# Shaping a minibinder against a Geomonas response regulator domain

The target was a response regulatory domain-containing protein from Geomonas, possibly just one domain of it. The site covered two helical stretches and the neighbouring loops and strands.

Target sequence: METSNRESGSLSLLLVEDDAEACTLVARALSMKFRQIRLLTAENGALGLELYQEHRPDIVLTDIKMPVMDGITMAGKIRELHDHAVICVLSAYCDAQEYRKQAEGLDVCHFLPKPVDYSTLFAAIDDCIATVAKRWS

Starting 75-residue binder: PRELIEAFADFDPDTVQDIAFHIIDEFAKEHGGSFFFYGSYDPDERRRFLRFIDFMQEFLDEVLEEKERRKRRRR

The predicted pose of the binder on its target:
């Protein structure tokens, strides 16, 4: 049974990142910038998929290379569940061309090569928020 | 300190946030990293960076709370 409880006017974002320190940095940055967003975190794609099925977050931000299940595989499974899921992926710059093609096949909203600065990340999330808002109106 | 919080409360909230993240980004650059995913190899530097982020978050929270307090009363 889905038990997620959403306050009026708030969005939820699932952050999937296997590096605990990177996850902390991203989560804190997003909380500082997007104070109304409720954050969920997962350390791999399998846990991310579980949280997606349980909570149906509005936005998914995921790293690609992760143990157990990578971000591309997770994104594919989420797309099978919800065709219009809003998904952003982060990729190491050395692998970006290969993963970009796979990401395009999944219609991810943003593909962000690392390292990514705060303005680039926040602009992508702003766009994701606008996309979600359109679907609600 | 309160004096600084009150001085920043007169600025537009987006401006305050942009300044905070600019400072965070410059701090990360001086320690050989980017703000987001390029951390120091040194665990002590990473911990210091995270504490700095916590401080900036608390400061921003206090500024935004002061702005809300002023809206509810009068300028």
């Amino acid at each position: 049974m889905e038990t997620s409880n959403r306050e009026s006017g708030s969005l939820s974002l699932l952050l999937v990142e296997d590096d605990a320190e990177a996850c902390t940095l991203v989560a804190r940055a997003l909380s500082m910038k997007f104070r109304q967003i409720r954050l969920l975190t997962a350390e791999n794609g399998a846990l991310g998929l579980e949280l997606y099925q349980e909570h149906r977050p509005d936005i998914v931000l995921t790293d690609i290379k992760m143990p157990v299940m990578d971000g591309i595989t997770m994104a594919g499974k989420i797309r099978e569940l919800h065709d219009h899921a809003v998904i952003c992926v982060l990729s190491a710059y050395c692998d970006a061309q290969e993963y970009r093609k796979q990401a395009e096949g999944l219609d991810v909203c943003h593909f962000l090569p690392k390292p990514v600065d705060y303005s680039t990340l926040f602009a992508a999330i702003d766009d994701c928020i606008a996309t979600v808002a359109k679907r609600w109106s | 300190p309160r004096e600084l919080i009150e001085a920043f409360a007169d600025f537009d909230p987006d401006t305050v946030q942009d300044i905070a993240f600019h400072i965070i980004d410059e701090f990360a650059k001086e320690h050989g990293g980017s703000f987001f995913f390029y951390g120091s190899y040194d665990p002590d530097e990473r911990r210091r960076f995270l504490r700095f982020i916590d401080f900036m978050q608390e400061f921003l929270d206090e500024v935004l709370e002061e702005k809300e307090r002023r809206k509810r009363r009068r300028r």

All structures and binding outcomes here were computed, not measured. Each step altered the baseline, the best binder so far. The starting binder had no reliably modelled position on the target.

## Binder helices 2 and 3

Computationally, the binder carrying Asp25Trp, Arg46Lys, Asp54Phe and Gln57Ile bound less favorably than the baseline. Asp25Trp lay in helix 2 and the rest in helix 3. Neither binder docked convincingly, so contacts offered no explanation.

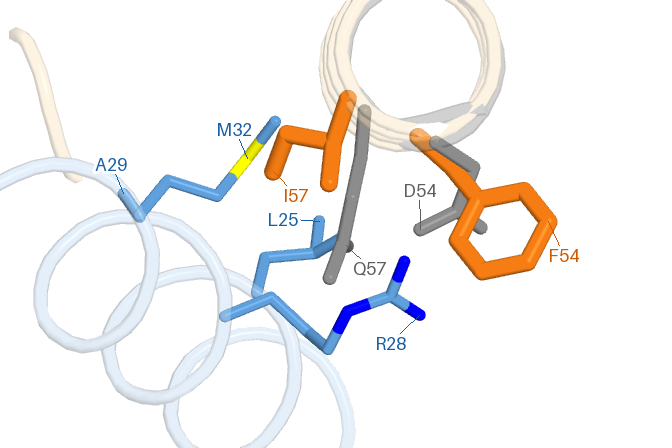
Gln57Ile and Asp54Phe near target Leu25, Arg28 and Met32, with the old binder overlaid on the new pose (old side chains gray, new orange, target residues blue). Dashes in these pictures mark polar contacts in a single prediction; the text goes by what most predictions agree on, which may be fewer bonds.

With His22Phe in helix 2 and Phe49Tyr and Leu60Gly in helix 3, predicted binding worsened. The placement was still uncertain. Glycine tends to destabilize helices, but its effect was not isolated.

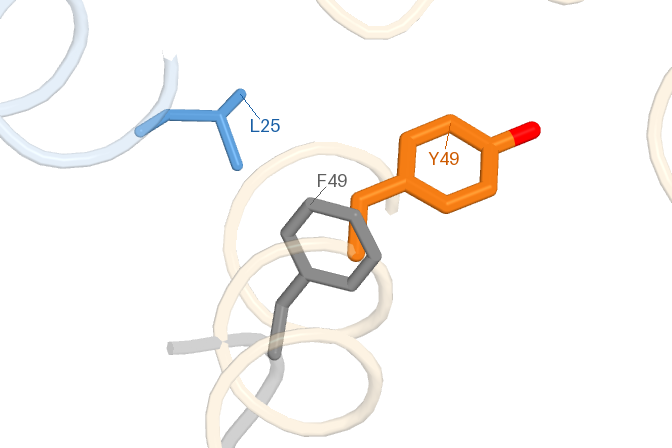
Phe49Tyr beside target Leu25.

Gln57Glu, in helix 3, left a stronger predicted binder and became the baseline. A defined pose emerged, with Glu57 forming a salt bridge to target Arg28 and lying against Met32. Because the two side chains are similar in size, the added charge probably helped settle the binder.

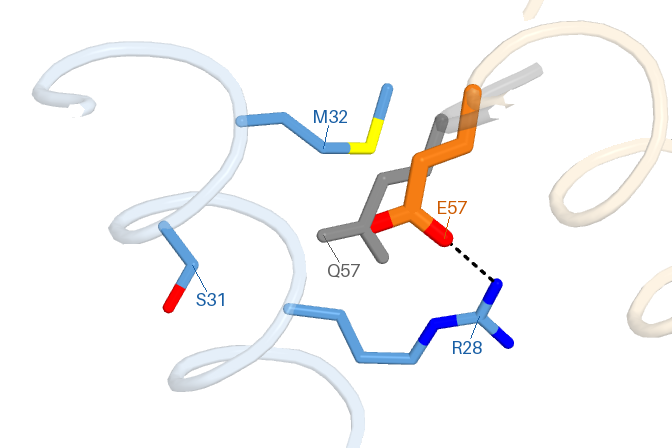
Gln57Glu with target Arg28, Ser31 and Met32.

## The binder loop and its flanking helices

Phe36Ser, in the loop, made for a worse binder in the model. Phe36 had rested on target Val26, Ala29, Val116, Asp117, Tyr118 and Leu121, and with serine the pose became uncertain. In this background, apparently, nothing compensated for the missing ring.

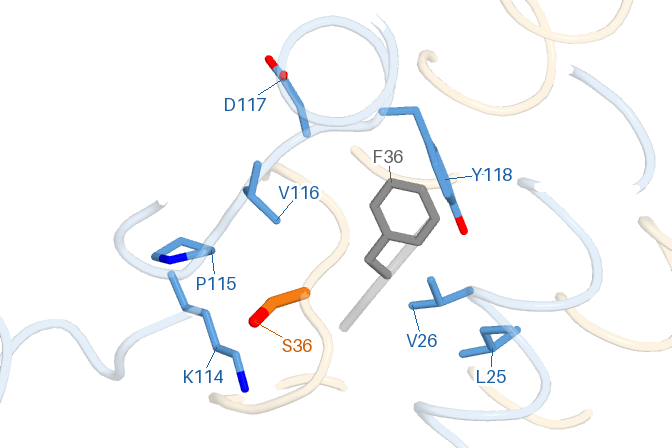
Phe36Ser near target Val26 and the Lys114 to Tyr118 stretch.

Against the baseline, the Tyr38Phe variant roughly tied on predicted affinity and was not kept. The loop tyrosine had no consistent partner, and phenylalanine only grazed target Glu21 and Leu25, seemingly too little to matter.

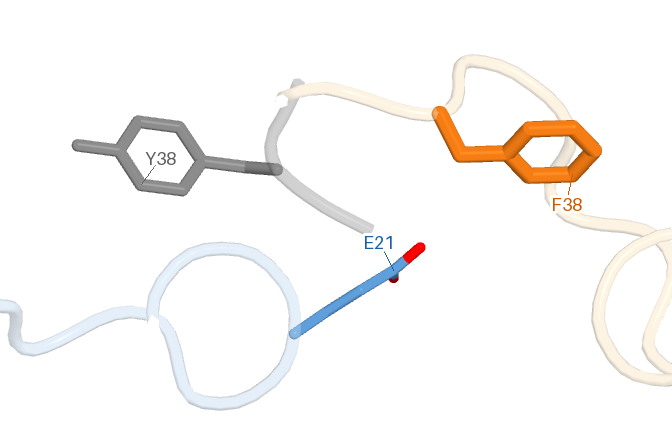
Tyr38Phe near target Glu21, with the old binder overlaid on the new pose.

The binder carrying Phe36Arg, Tyr38Gln and Glu57Gln was computed to bind less favorably. It gave up both the Phe36 packing and the bridge to target Arg28, and no longer docked reliably. Either loss could have contributed.

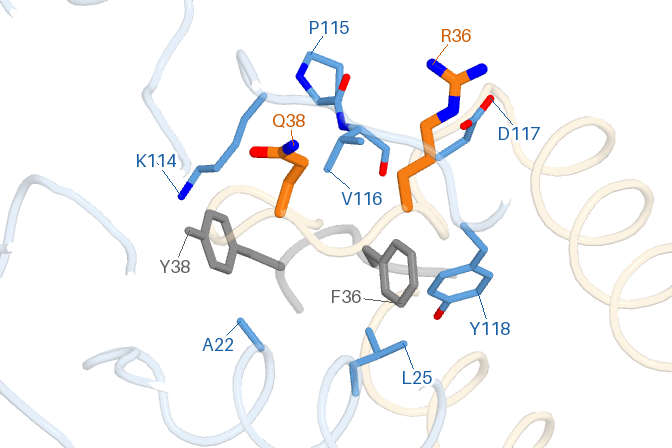
Phe36Arg and Tyr38Gln near target Ala22, Leu25, Val116 and Tyr118.

With Gln17Tyr, Phe21Glu and Phe49Arg, modelled binding worsened, and the pose dissolved. In helix 2, Gln17 had hydrogen-bonded to the backbone of target Met32, while Phe21 had covered Ala29, Met32, Lys33, Tyr118 and Phe122. Phe49 had no regular partner. Putting a carboxylate on that largely hydrophobic patch was a plausible cause.

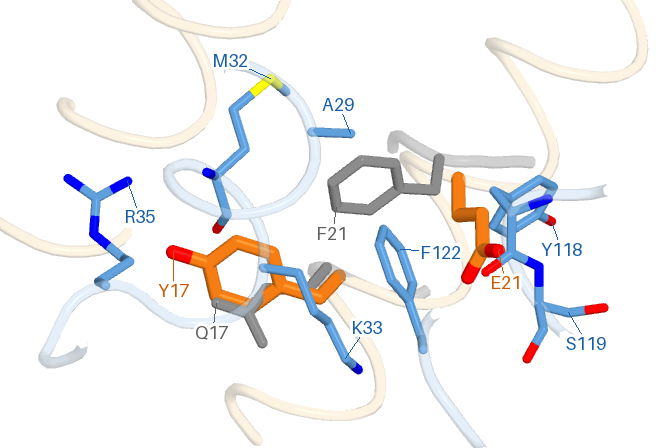
Phe21Glu and Gln17Tyr near target Met32, Lys33, Tyr118 and Phe122, with the variant overlaid on the earlier pose.

Ser34Asn, Phe36Ser, Tyr38Phe and Gly39Lys together left a stronger predicted binder, which became the baseline. The pose shifted. Asn34 and Ser36 hydrogen-bonded to the backbone of target Val116, Phe38 settled on Glu21 and Leu25, and Lys39 reached Asp19; positions 34, 38 and 39 had previously lacked steady partners. The binder's Phe35 now occupied much of Phe36's former patch, and its Ile24 and Asp25 engaged target Tyr118. This rearrangement may explain why a serine that hurt alone was acceptable in company.

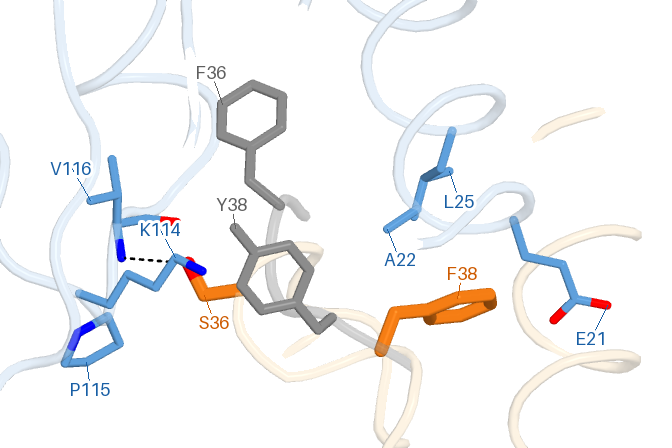
Phe36Ser and Tyr38Phe with target Glu21, Leu25, Lys114 and Val116, with the old binder overlaid on the new pose.

## Around target Leu25 and Arg28

Ile24Phe, Phe49Leu and Glu57Gln made for a worse predicted binder. Position 24 lost touch with target Tyr118, position 49 with Leu25, and the neutral Gln57 gave up the Arg28 bridge. New helix 3 packing elsewhere apparently did not make up the difference.

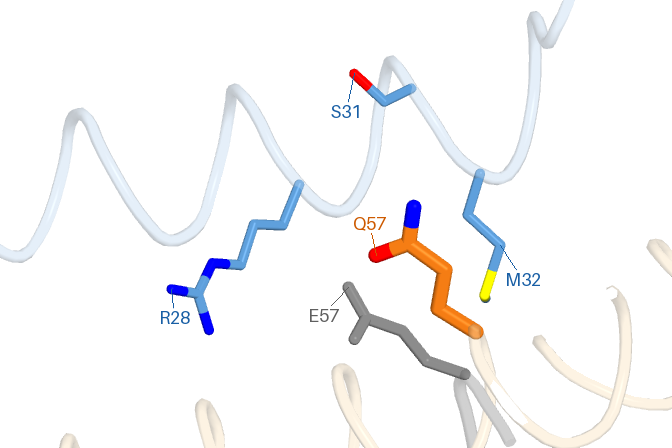
Glu57Gln with target Arg28, Ser31 and Met32.

The Phe49Asn variant lost heavily on predicted affinity. Phe49 had leaned from helix 3 onto target Leu25, and with asparagine no dependable pose remained. A small polar group presumably could not cover that leucine, and it may also have unsettled the helix.

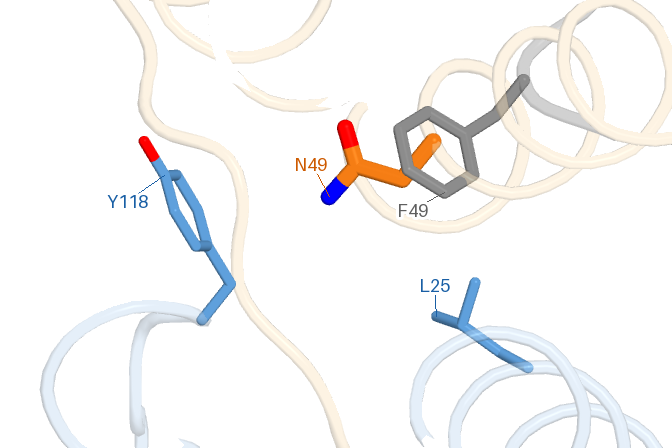
Phe49Asn near target Leu25 and Tyr118.

Computationally, the binder carrying Phe35His, Lys39Asn, Phe49Lys and Leu60Met bound far less favorably. The original residues had touched, respectively, the patch around target Val26 and Leu121, Asp19, Leu25 and Met32. Docking became unreliable, plausibly because two hydrophobic rings turned polar at once.

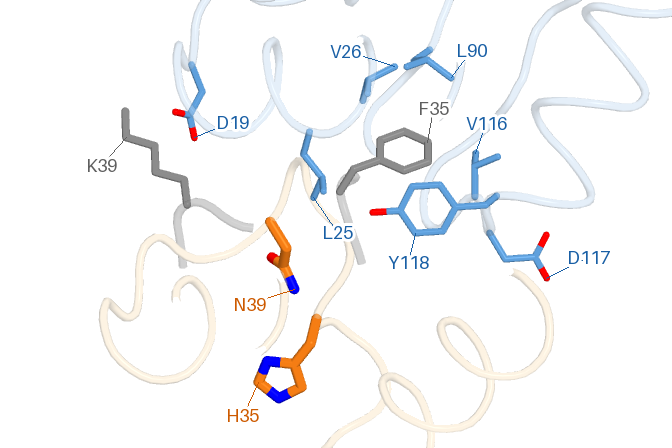
Phe35His and Lys39Asn near target Asp19, Val26, Val116 and Tyr118, with the variant overlaid on the earlier pose.

With Ile53His, Asp61Ile and Leu64Arg, all in helix 3, predicted binding improved greatly, giving a new baseline. His53 kept the isoleucine's contact with target Leu25 while adding packing and a hydrogen bond to Tyr118. Ile61 gave up a salt bridge to target Arg35 and only brushed Met32, and Arg64 replaced packing on Arg35 with a nearby like charge. Those changes looked unhelpful, making His53 the likeliest contributor, though it was never tested alone.

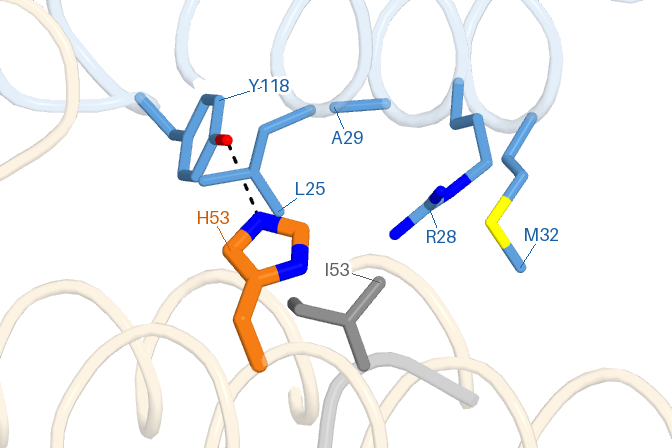
Ile53His with target Leu25, Ala29 and Tyr118.

Glu57Ile left an about equally good binder in the model and was not adopted. Isoleucine still lay against target Arg28, while the binder's Glu58 took over the salt bridge and its Ile61 packed on Met32. The charge pairing thus seemed able to move to a neighbour.

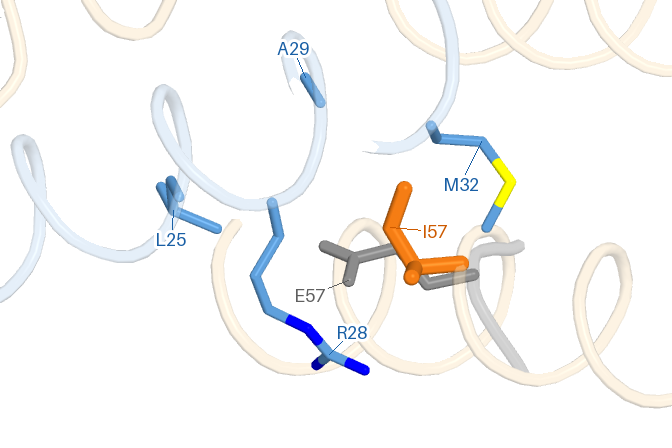
Glu57Ile near target Leu25, Arg28 and Met32.

## Helix 2 and the interface margins

Gln17Ala, His22Ser and Phe37Leu made for a better predicted binder and were carried forward. Ala17 surrendered the hydrogen bond to target Met32, and position 22 stayed out of contact. In the loop, Leu37 packed on target Lys114 and Pro115, where phenylalanine had merely skimmed Pro115. The binder's Lys29 and Asn34 also gained polar contacts with target Asp117, so a closer fit along this loop may have been responsible.

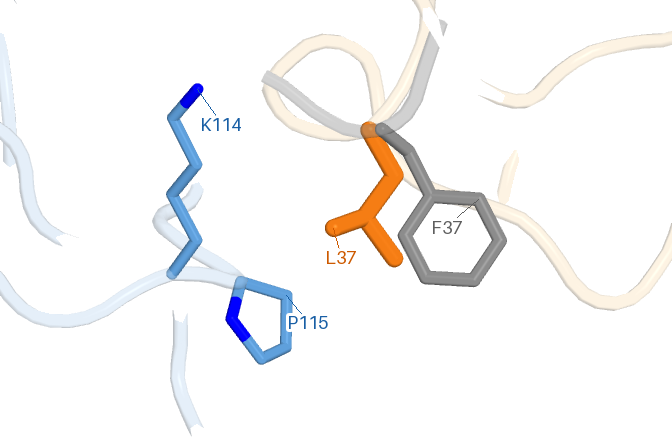
Phe37Leu with target Lys114 and Pro115.

The variant with Asp18Glu, Phe35Val, His53Trp and Asp54Trp lost heavily on predicted affinity. Glu18 preserved the bridge to target Lys33, and Trp53 spread over more of the target while keeping the Tyr118 hydrogen bond. However, Val35 withdrew from target Val116 through Tyr118 and from Leu121, Trp54 forfeited a bridge to Arg28, and the binder's Lys29 and Asn34 let go of Asp117. Extra bulk on helix 3 apparently could not offset these losses.

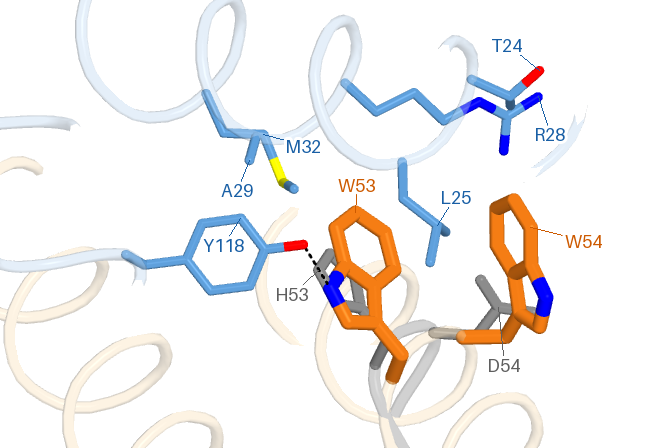
His53Trp and Asp54Trp with target Leu25, Arg28, Met32 and Tyr118.

The binder carrying Ala17Pro, Asp18Tyr, Phe21Val and Glu57Met was computed to bind far less favorably. Tyr18 lost the bridge to target Lys33, Val21 no longer reached Ala29 or Met32, and Met57 kept packing on Arg28 but could not pair with its charge. Pro17 touched target Met32, though it may have strained helix 2. No single culprit could be assigned.

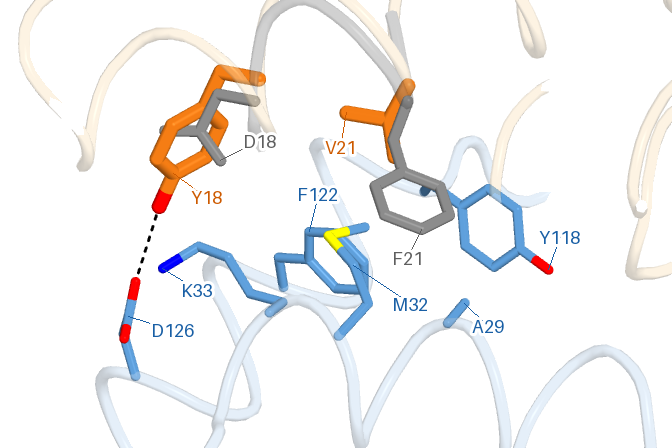
Phe21Val and Asp18Tyr near target Met32, Lys33, Tyr118 and Phe122.

With Pro13Glu, Phe49Leu and Leu50Ile, predicted binding worsened. Glu13 gained a salt bridge to target Arg35, and Ile50 sat more firmly on Glu21 and Leu25. Yet Leu49 again fell short of target Leu25, and the binder's Lys29 lost its bridge to Asp117. These losses presumably outweighed the gains.

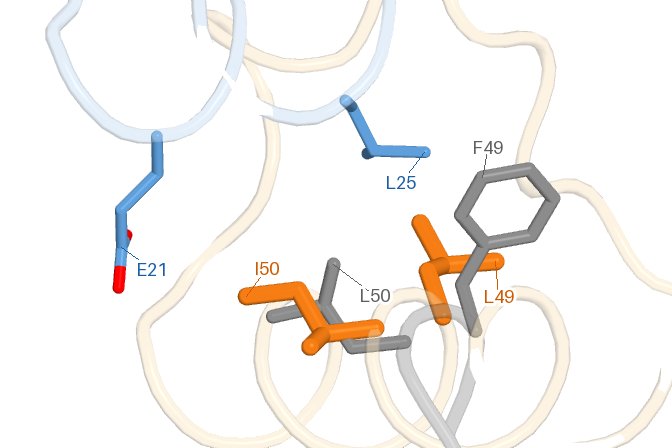
Leu50Ile and Phe49Leu with target Glu21 and Leu25.

## What this target wants

The best design was the baseline established by Gln17Ala, His22Ser and Phe37Leu. It had a confidently modelled interface and far better predicted binding than the start.

Final sequence: PRELIEAFADFDPDTVADIAFSIIDEFAKEHGGNFSLFKSYDPDERRRFLRFHDFMEEFLIEVREEKERRKRRRR

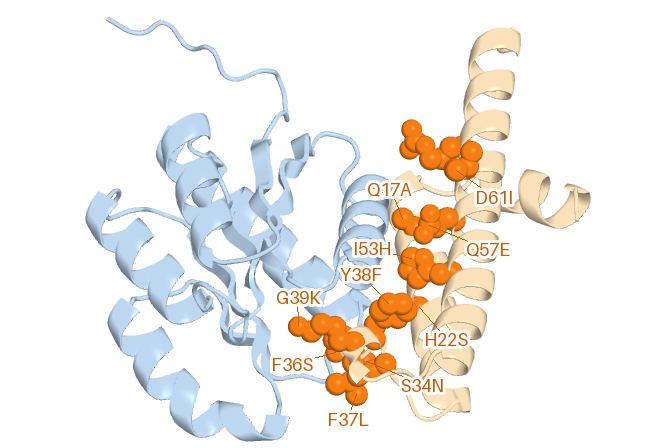
The final complex, with the target pale blue, the binder pale orange and side chains that differ from the start as orange spheres.

The predictions favored aromatic rings on the target's hydrophobic patches: binder Phe21 over Ala29, Met32, Tyr118 and Phe122; Phe35 against Val26, Val116 and Leu121; and Phe38 and Phe49 on Leu25. His53 offered both packing and a hydrogen bond to target Tyr118. Along the target's Lys114 to Asp117 loop, the favored combination was the small polar Asn34 and Ser36 for backbone hydrogen bonds, with Leu37 for packing.

Complementary charges surrounded this core. Binder Asp18 met target Lys33, Asp54 and Glu57 met Arg28, and Lys29 met Asp117. Binder Lys39 reached the target's acidic Glu17, Asp18 and Asp63, and Arg46 paired with its Asp19 and Glu21.

The predictions argued against smaller or more polar side chains at binder positions 21, 35 and 49, although only position 49 was tested alone. They also disfavored giving up a salt bridge to target Arg28 without a replacement, and suggested judging loop substitutions together, since a residue's value depended on its neighbours and the pose.